Side-chain preferences in a minibinder against a DUF6881 protein

The target was a DUF6881 domain-containing protein from Streptomycetaceae.

Target sequence: MEHWKVEWFHESETDPTLIYSEIGEDGYEVRKVHQYRDGRLLRSDEWHESREIGLSEVPVGTIEEVARQPEFAAIRVQLAEFEHFWTTATWPSP

Starting minibinder sequence: QARYSPLLLSHAGAEEIYERFGPEFDEEEFRRHKPPAPDPDERRRFRREHPEPVRAYKHAFLAKARELEAAQQ

Predicted starting complex, target first:
Amino acid sequence: MEHWKVEWFHESETDPTLIYSEIGEDGYEVRKVHQYRDGRLLRSDEWHESREIGLSEVPVGTIEEVARQPEFAAIRVQLAEFEHFWTTATWPSP
Amino acid sequence: QARYSPLLLSHAGAEEIYERFGPEFDEEEFRRHKPPAPDPDERRRFRREHPEPVRAYKHAFLAKARELEAAQQ
């Protein structure tokens, strides 16, 4: 398992500004957290998805590939940091 | 553009891209590789059974979306 923190630089009120991902060894996301501009935190897993947040349907690639995109800043984080955001977040509305 | 990152290619994310650029996609071909919805168990089964076609299809989908976005600018 790897855990990523991805900052997304944009001016949208509806897109997340921060994405935390837990990534399995097959490259698929297992758990995900979005933070929005107003500070709201949503979490998602394979059982809880919405139009606002959901797991990628493909392997997400490497963190280096993500970080090459000028709108992203991406780093690996420890499980403890991921778990803090995960437990603080709420499930999306159905 | 970062919007077309694999990190944002959830089921709903793919639908938004398809809705925006639908006429330029082969709709039937792209839909054949989508996980069955809305059942999470069927999505997991589909991904396990079709790992390489799903990966190749979704990467091609994102590449096409980036190409179409660039053409509009």

All structures and outcomes described here were computed predictions, not laboratory measurements.

Against the starting design, which served as the initial reference, the binder mutation L9K likely lost on binding by a wide margin. In the reference, this loop leucine paired its backbone with that of target E57 and rested against target V58. Lysine may have been a poor partner for the nonpolar valine, but the variant could not be placed reliably on the target, and it was dropped.

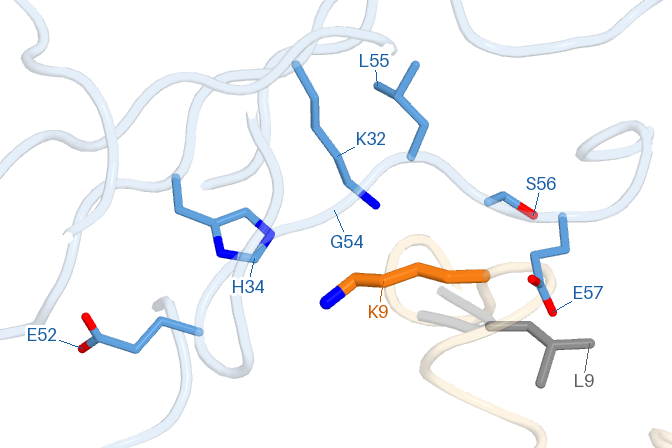
L9K laid onto the earlier design's pose, with the old side chain in gray, the new one in orange and target residues, including S56 and E57, in blue. Each close-up shows one of several predicted models, with close polar atoms joined by dashes; the text counts only contacts that most of the models share.

The model indicated that R55T, in the binder's fourth helix, greatly strengthened the interface. R55 had made no consistent contact, whereas T55 grazed target Y28 and P59, and binder K58 gained a hydrogen bond to the backbone of target E57. With so little direct contact from the threonine, the benefit may have come from removing a long, charged side chain and letting the helix settle. This design became the reference.

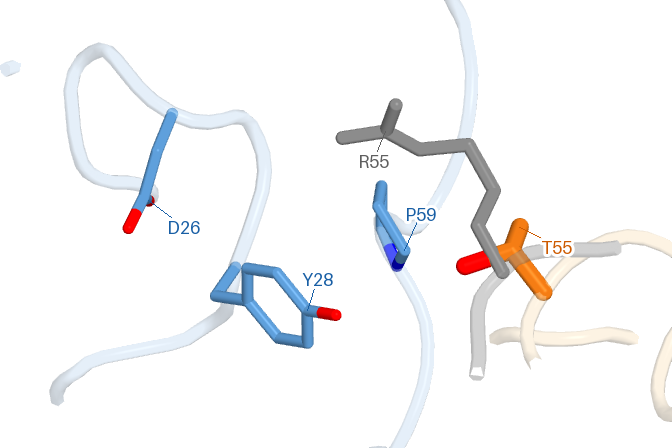
R55T with target residues D26, Y28 and P59.

Introduced into the reference, R3N and H11N produced a large predicted loss in binding. Binder R3 had lain against target W8 and formed a salt bridge with target D15, while H11, in the first helix, had touched target E57. Asparagine is short and neutral and probably replaced these contacts poorly. No dependable pose emerged, however, and the pair was rejected without either mutation being singled out.

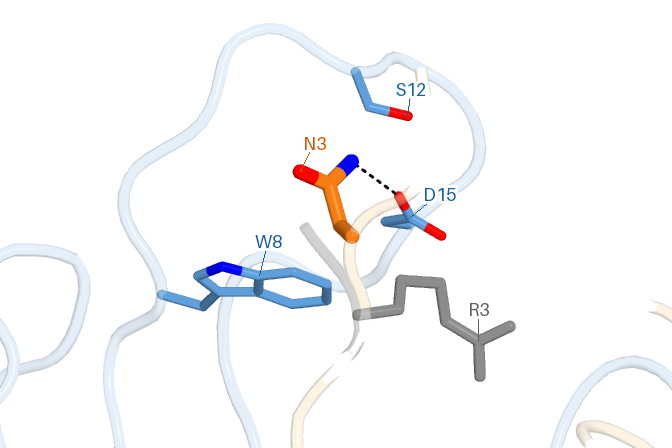
R3N with target residues W8, S12 and D15.

According to the structural model, R3F sharply decreased binding. Although an aromatic ring might have been expected to suit target W8, the phenylalanine lost that contact and only brushed target D15, with no salt bridge. Binder R43 gained a salt bridge to target E57, but K58 lost its hydrogen bond there. Weaker anchoring of the binder's N-terminal loop was a plausible cause, and R3 was retained.

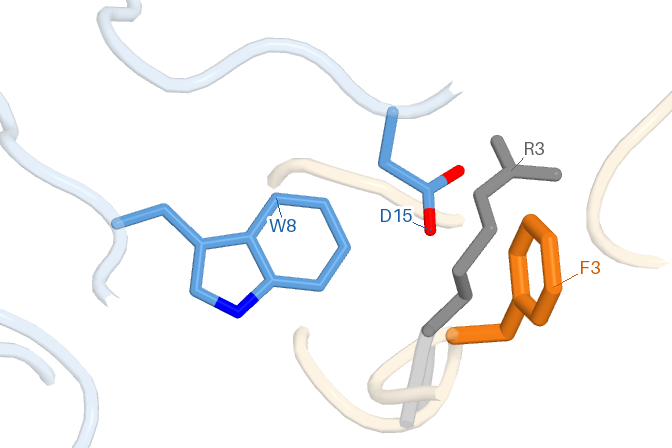
R3F with target residues W8 and D15.

Engagement of the target by the variant carrying P35N and R44I was predicted to wane markedly. Binder P35, in a loop, had only skimmed target E57, whereas R44, in the third helix, had formed a salt bridge with target E46. Removing the charge or loosening the loop could each have been costly, but the variant had no reliable pose to inspect. Neither mutation was kept.

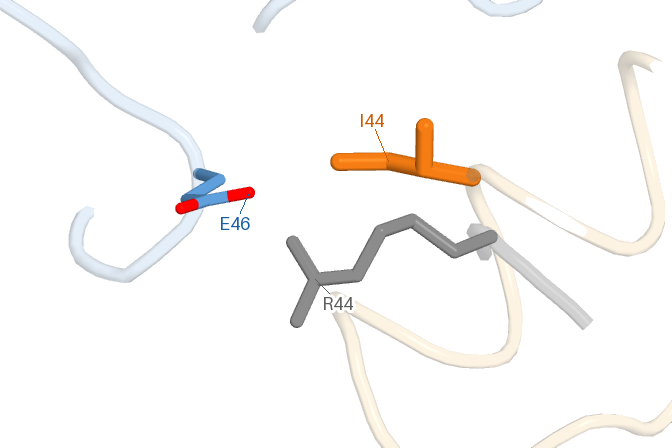
R44I laid onto the earlier design's pose, beside target E46.

Variant S5M behaved in the model as a severely compromised binder and was set aside. The loop serine had sat against target F72, and methionine kept this contact while also reaching target V66. The contacts did not explain the loss, although they showed that extra hydrophobic contact need not improve a design.

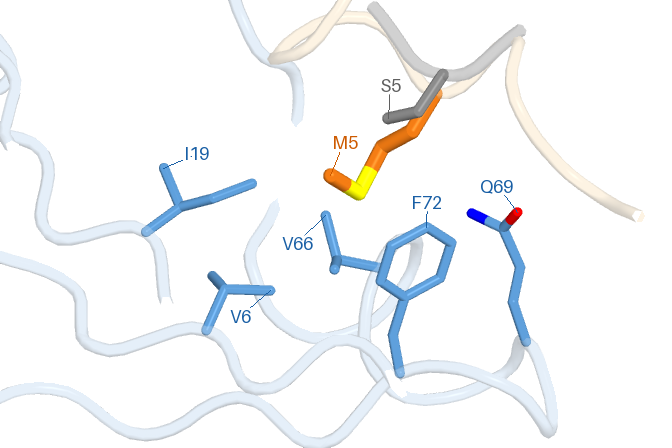
S5M with target residues including V66, Q69 and F72.

Against the reference, L7P likely lost heavily on binding. Binder L7 had nestled against the hydrophobic target residues W4, V6 and V60, with its backbone hydrogen-bonded to target K32. Proline has less reach than leucine and restricts the backbone, so it may have disturbed both interactions. The variant's placement was uncertain, and the leucine stayed.

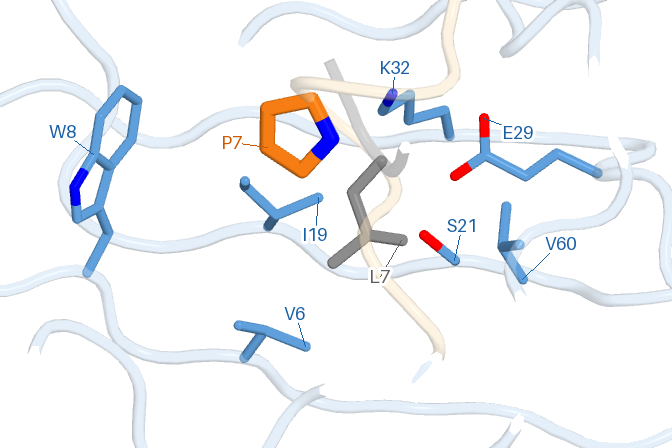
L7P laid onto the earlier design's pose, near target V6, K32 and V60.

The model indicated that L7D with L9V greatly weakened the interface, and it gave no trustworthy pose. Aspartate brought a charge to the position that had faced target W4, V6 and V60, while valine shortened the side chain that had met target V58. The cost of burying a carboxylate was the more obvious suspect, but the mutations were not tested apart. Both were discarded.

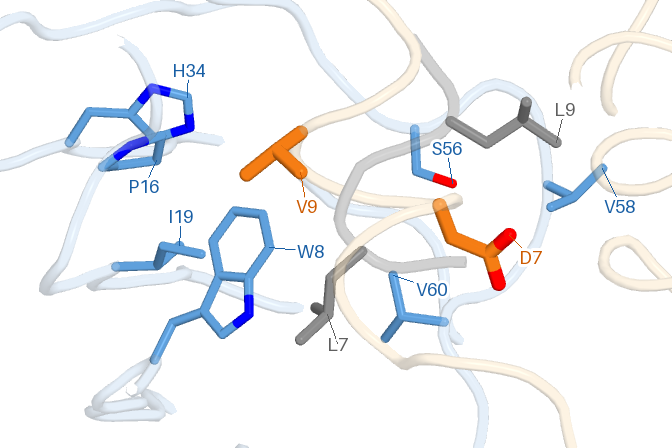
L7D and L9V with target residues including W8, V58 and V60.

Introduced into the reference, P6Y produced a steep loss in predicted binding. Binder P6 had leaned on target V60 and made a backbone hydrogen bond to target S56. Its compact ring probably helped shape the loop in a way that the bulkier tyrosine could not, though no well-defined pose was available to check this. The reference was unchanged.

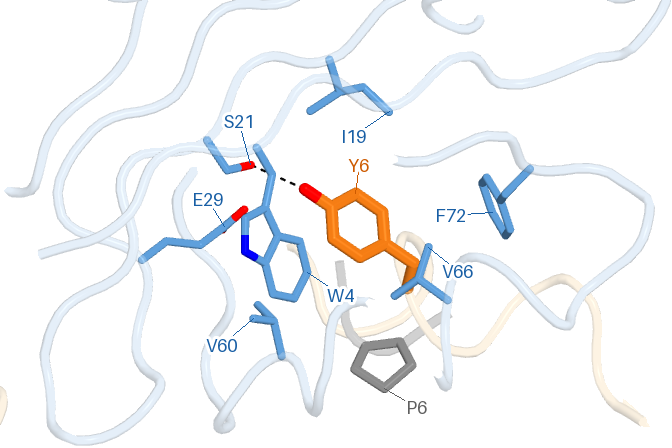
P6Y with target residues including W4, V60 and V66.

According to the structural model, A12D strongly decreased binding. Binder A12, in the first helix, had rested against target R51, so an aspartate might have been expected to form a salt bridge. Instead, the variant found no convincing position on the target. The site may have suited only a small, neutral side chain, and alanine was kept.

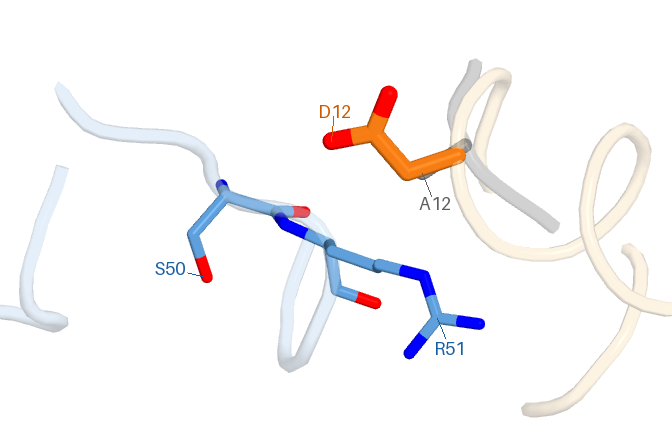
A12D with target residues S50 and R51.

Engagement of the target by the variant combining A2P and R3I was predicted to fall substantially. Binder A2 had lightly touched target W8 and E71, and R3 had engaged target W8 and D15. Neither replacement held a lasting contact, and binder K58 lost its hydrogen bond to target E57. The tip of the loop appeared to have let go, and the design was not adopted.

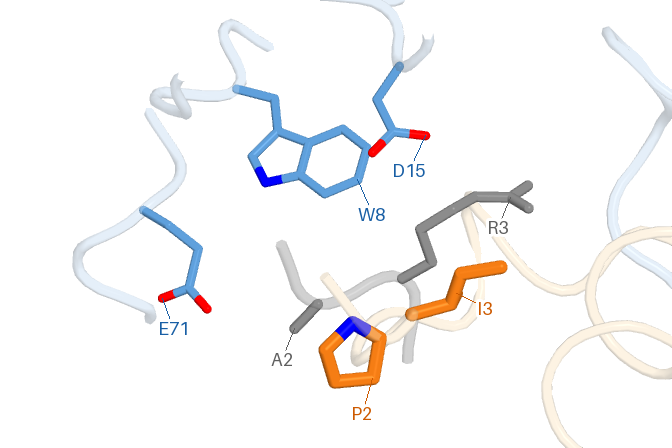
A2P and R3I with target residues W8, D15 and E71.

The variant with R3E and K58F behaved in the model as an improved binder and became the reference. Binder E3 still lay against target W8, but placed a like charge near target D15 where the salt bridge had been. In the fourth helix, F58 kept the lysine's contact with target V58 while giving up its hydrogen bond to target E57. Binder T55 and D41 gained packing against target P59 and W47, respectively, and binder A12 left target R51. A better nonpolar match at V58 may have outweighed the repulsion, although neither mutation was isolated.

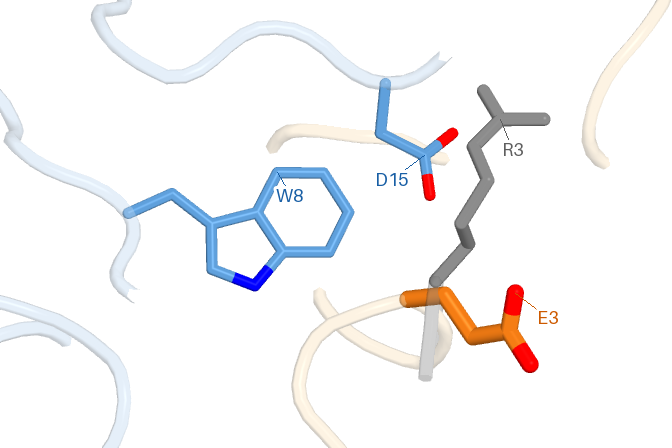
R3E with target residues W8 and D15.

Against this reference, E3R with A14I likely won on binding, and both mutations were carried forward. The restored arginine kept its contact with target W8 and recovered the salt bridge to target D15. In the first helix, A14 had made no stable contact, whereas I14 reached target E57, presumably along its nonpolar stem. Binder A12 and E19 also engaged target R51, while some packing on target V58 and W47 was lost. Charge pairing and the larger side chain could both have contributed.

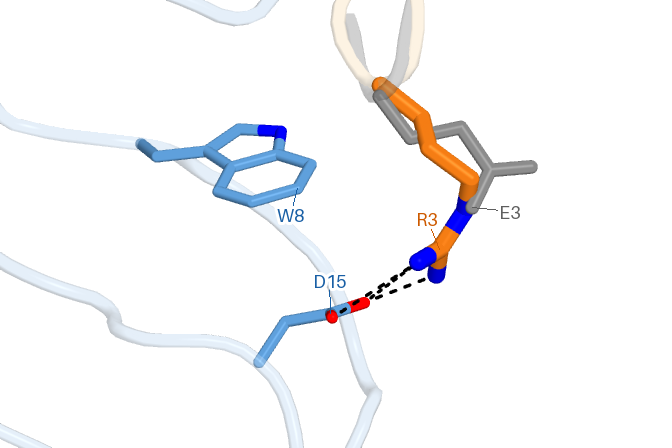
E3R with target residues W8 and D15.

The model indicated that A2E with S10Q weakened the interface severely. Binder A2 had fitted against target W8, E71 and F72, with a backbone hydrogen bond to E71, but glutamate only grazed W8 and E71. Binder Q10 kept the serine's contact with target G54, reached I53 and added hydrogen bonds to the target backbone at S50 and G54. Repulsion between binder E2 and target E71 may have outweighed these additions, though the glutamine could not be cleared of blame. Neither mutation was retained.

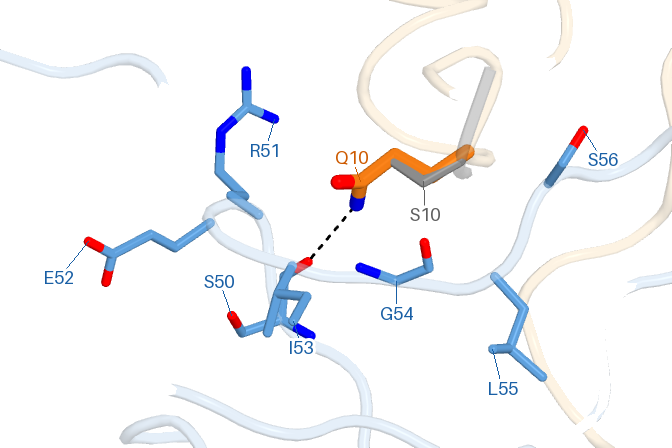
S10Q with target residues including S50, I53 and G54.

Introduced into the reference, L7K produced a large loss in modelled binding and was rejected. The leucine had contacted target V6 and V60, but the lysine lay against target W8 and paired with D15 in a shifted pose. Binder Y4 moved onto target V6, V66 and F72, and binder A2 lost its hold on target W8 and E71. The hydrophobic patch apparently did not accept a charge, consistent with the design containing L7D.

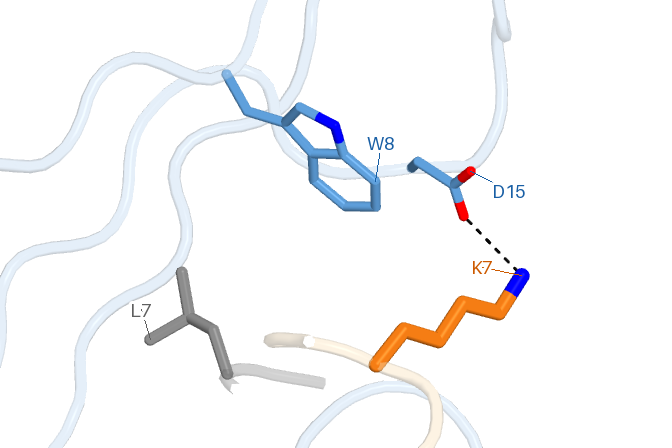
L7K with target W8 and D15, the old binder laid onto the new pose.

According to the structural model, A2P and R3I, now applied to the newer reference, again decreased binding greatly. Binder P2 kept none of the alanine's contacts, and I3 took over its place against target W8, E71 and F72. That packing came without the hydrogen bond to target E71 or the salt bridge to D15, which may explain why it did not suffice. The reference stood.

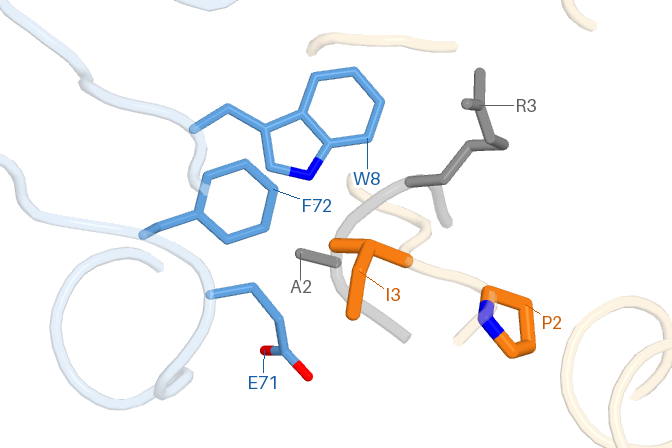
A2P and R3I with target W8, E71 and F72, the old binder laid onto the new pose.

Engagement of the target by the variant bearing S5A and L9Q was predicted to drop sharply. Yet binder A5 still met target F72, and Q9 preserved the backbone pairing with target E57. Elsewhere, binder P40 and D41 gained contact with target W47, while the losses included the salt bridge from binder E19 to target R51. Contacts at the mutated positions offered no explanation, and the pair was discarded.

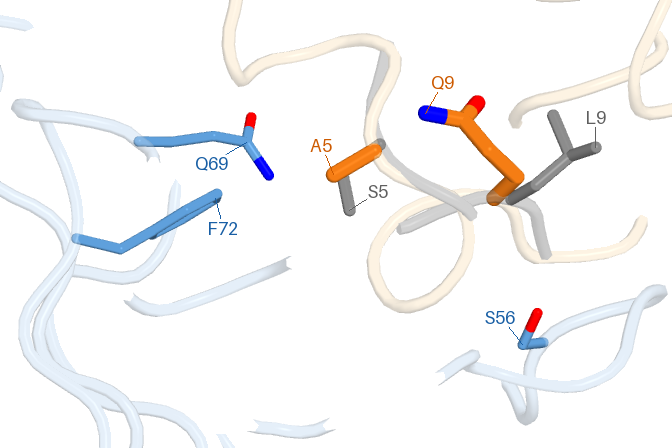
S5A and L9Q with target residues S56, Q69 and F72.

The variant with D39P and D41E behaved in the model as a much poorer binder and was not kept. Binder position 39, in the loop before the third helix, had no persistent contact as either residue. E41 lay more fully against target W47 than D41 had, but binder R44 lost its packing on W47 and its hydrogen bond to the backbone of target E46. Aspartate often caps the start of a helix, so removing D39 may have unsettled this one, although its effect was not isolated.

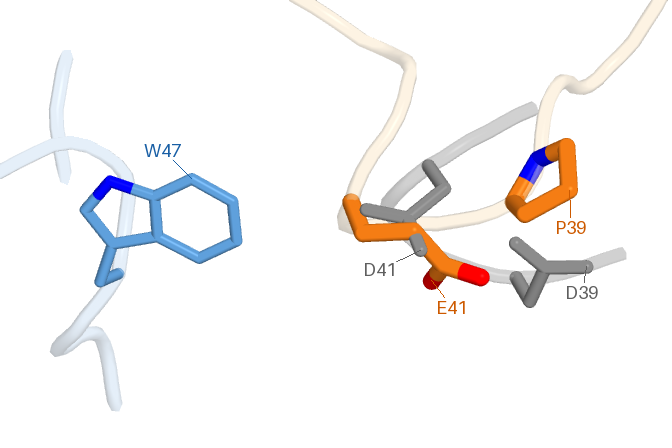
D39P and D41E with target residue W47.

The best design overall was the one produced by E3R and A14I. It differed from the start by A14I, R55T and K58F, had a confidently modelled interface and was predicted to bind far better.

Final sequence: QARYSPLLLSHAGIEEIYERFGPEFDEEEFRRHKPPAPDPDERRRFRREHPEPVTAYFHAFLAKARELEAAQQ

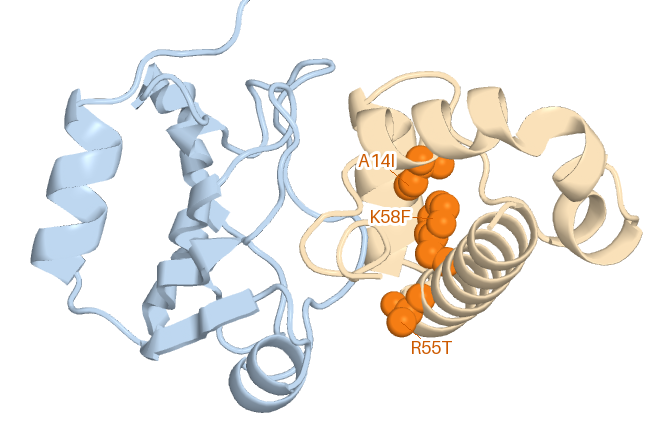
The final complex, with the target in pale blue, the binder in pale orange and the side chains that differ from the start as orange spheres.

Taken together, the predictions favored a binder whose N-terminal loop fitted the target's hydrophobic surface and made backbone hydrogen bonds to target K32, S56, E57 and E71. In that loop they favored a small A2 against target W8, E71 and F72, a long, positive R3 spanning target W8 and D15, a small S5, a rigid P6 and leucines at positions 7 and 9. The D15 salt bridge appeared useful but dispensable, since one improved design lacked it.

In the helices, the predictions favored threonine over arginine at binder position 55, beside target P59, the only gain traced to a single mutation. Nonpolar I14 and F58, against target E57 and V58, were supported only in combination with other changes. The preferred design also met target R51 with a small A12 and acidic E16 and E19, and met target E46, E49 and E57 with binder arginines 43, 44 and 47. The predictions disfavored charge at binder positions 7, 9 and 12, bulk at 5 and 6, phenylalanine at 3 and proline at 7, and they did not reward new contacts that displaced A2 from its site.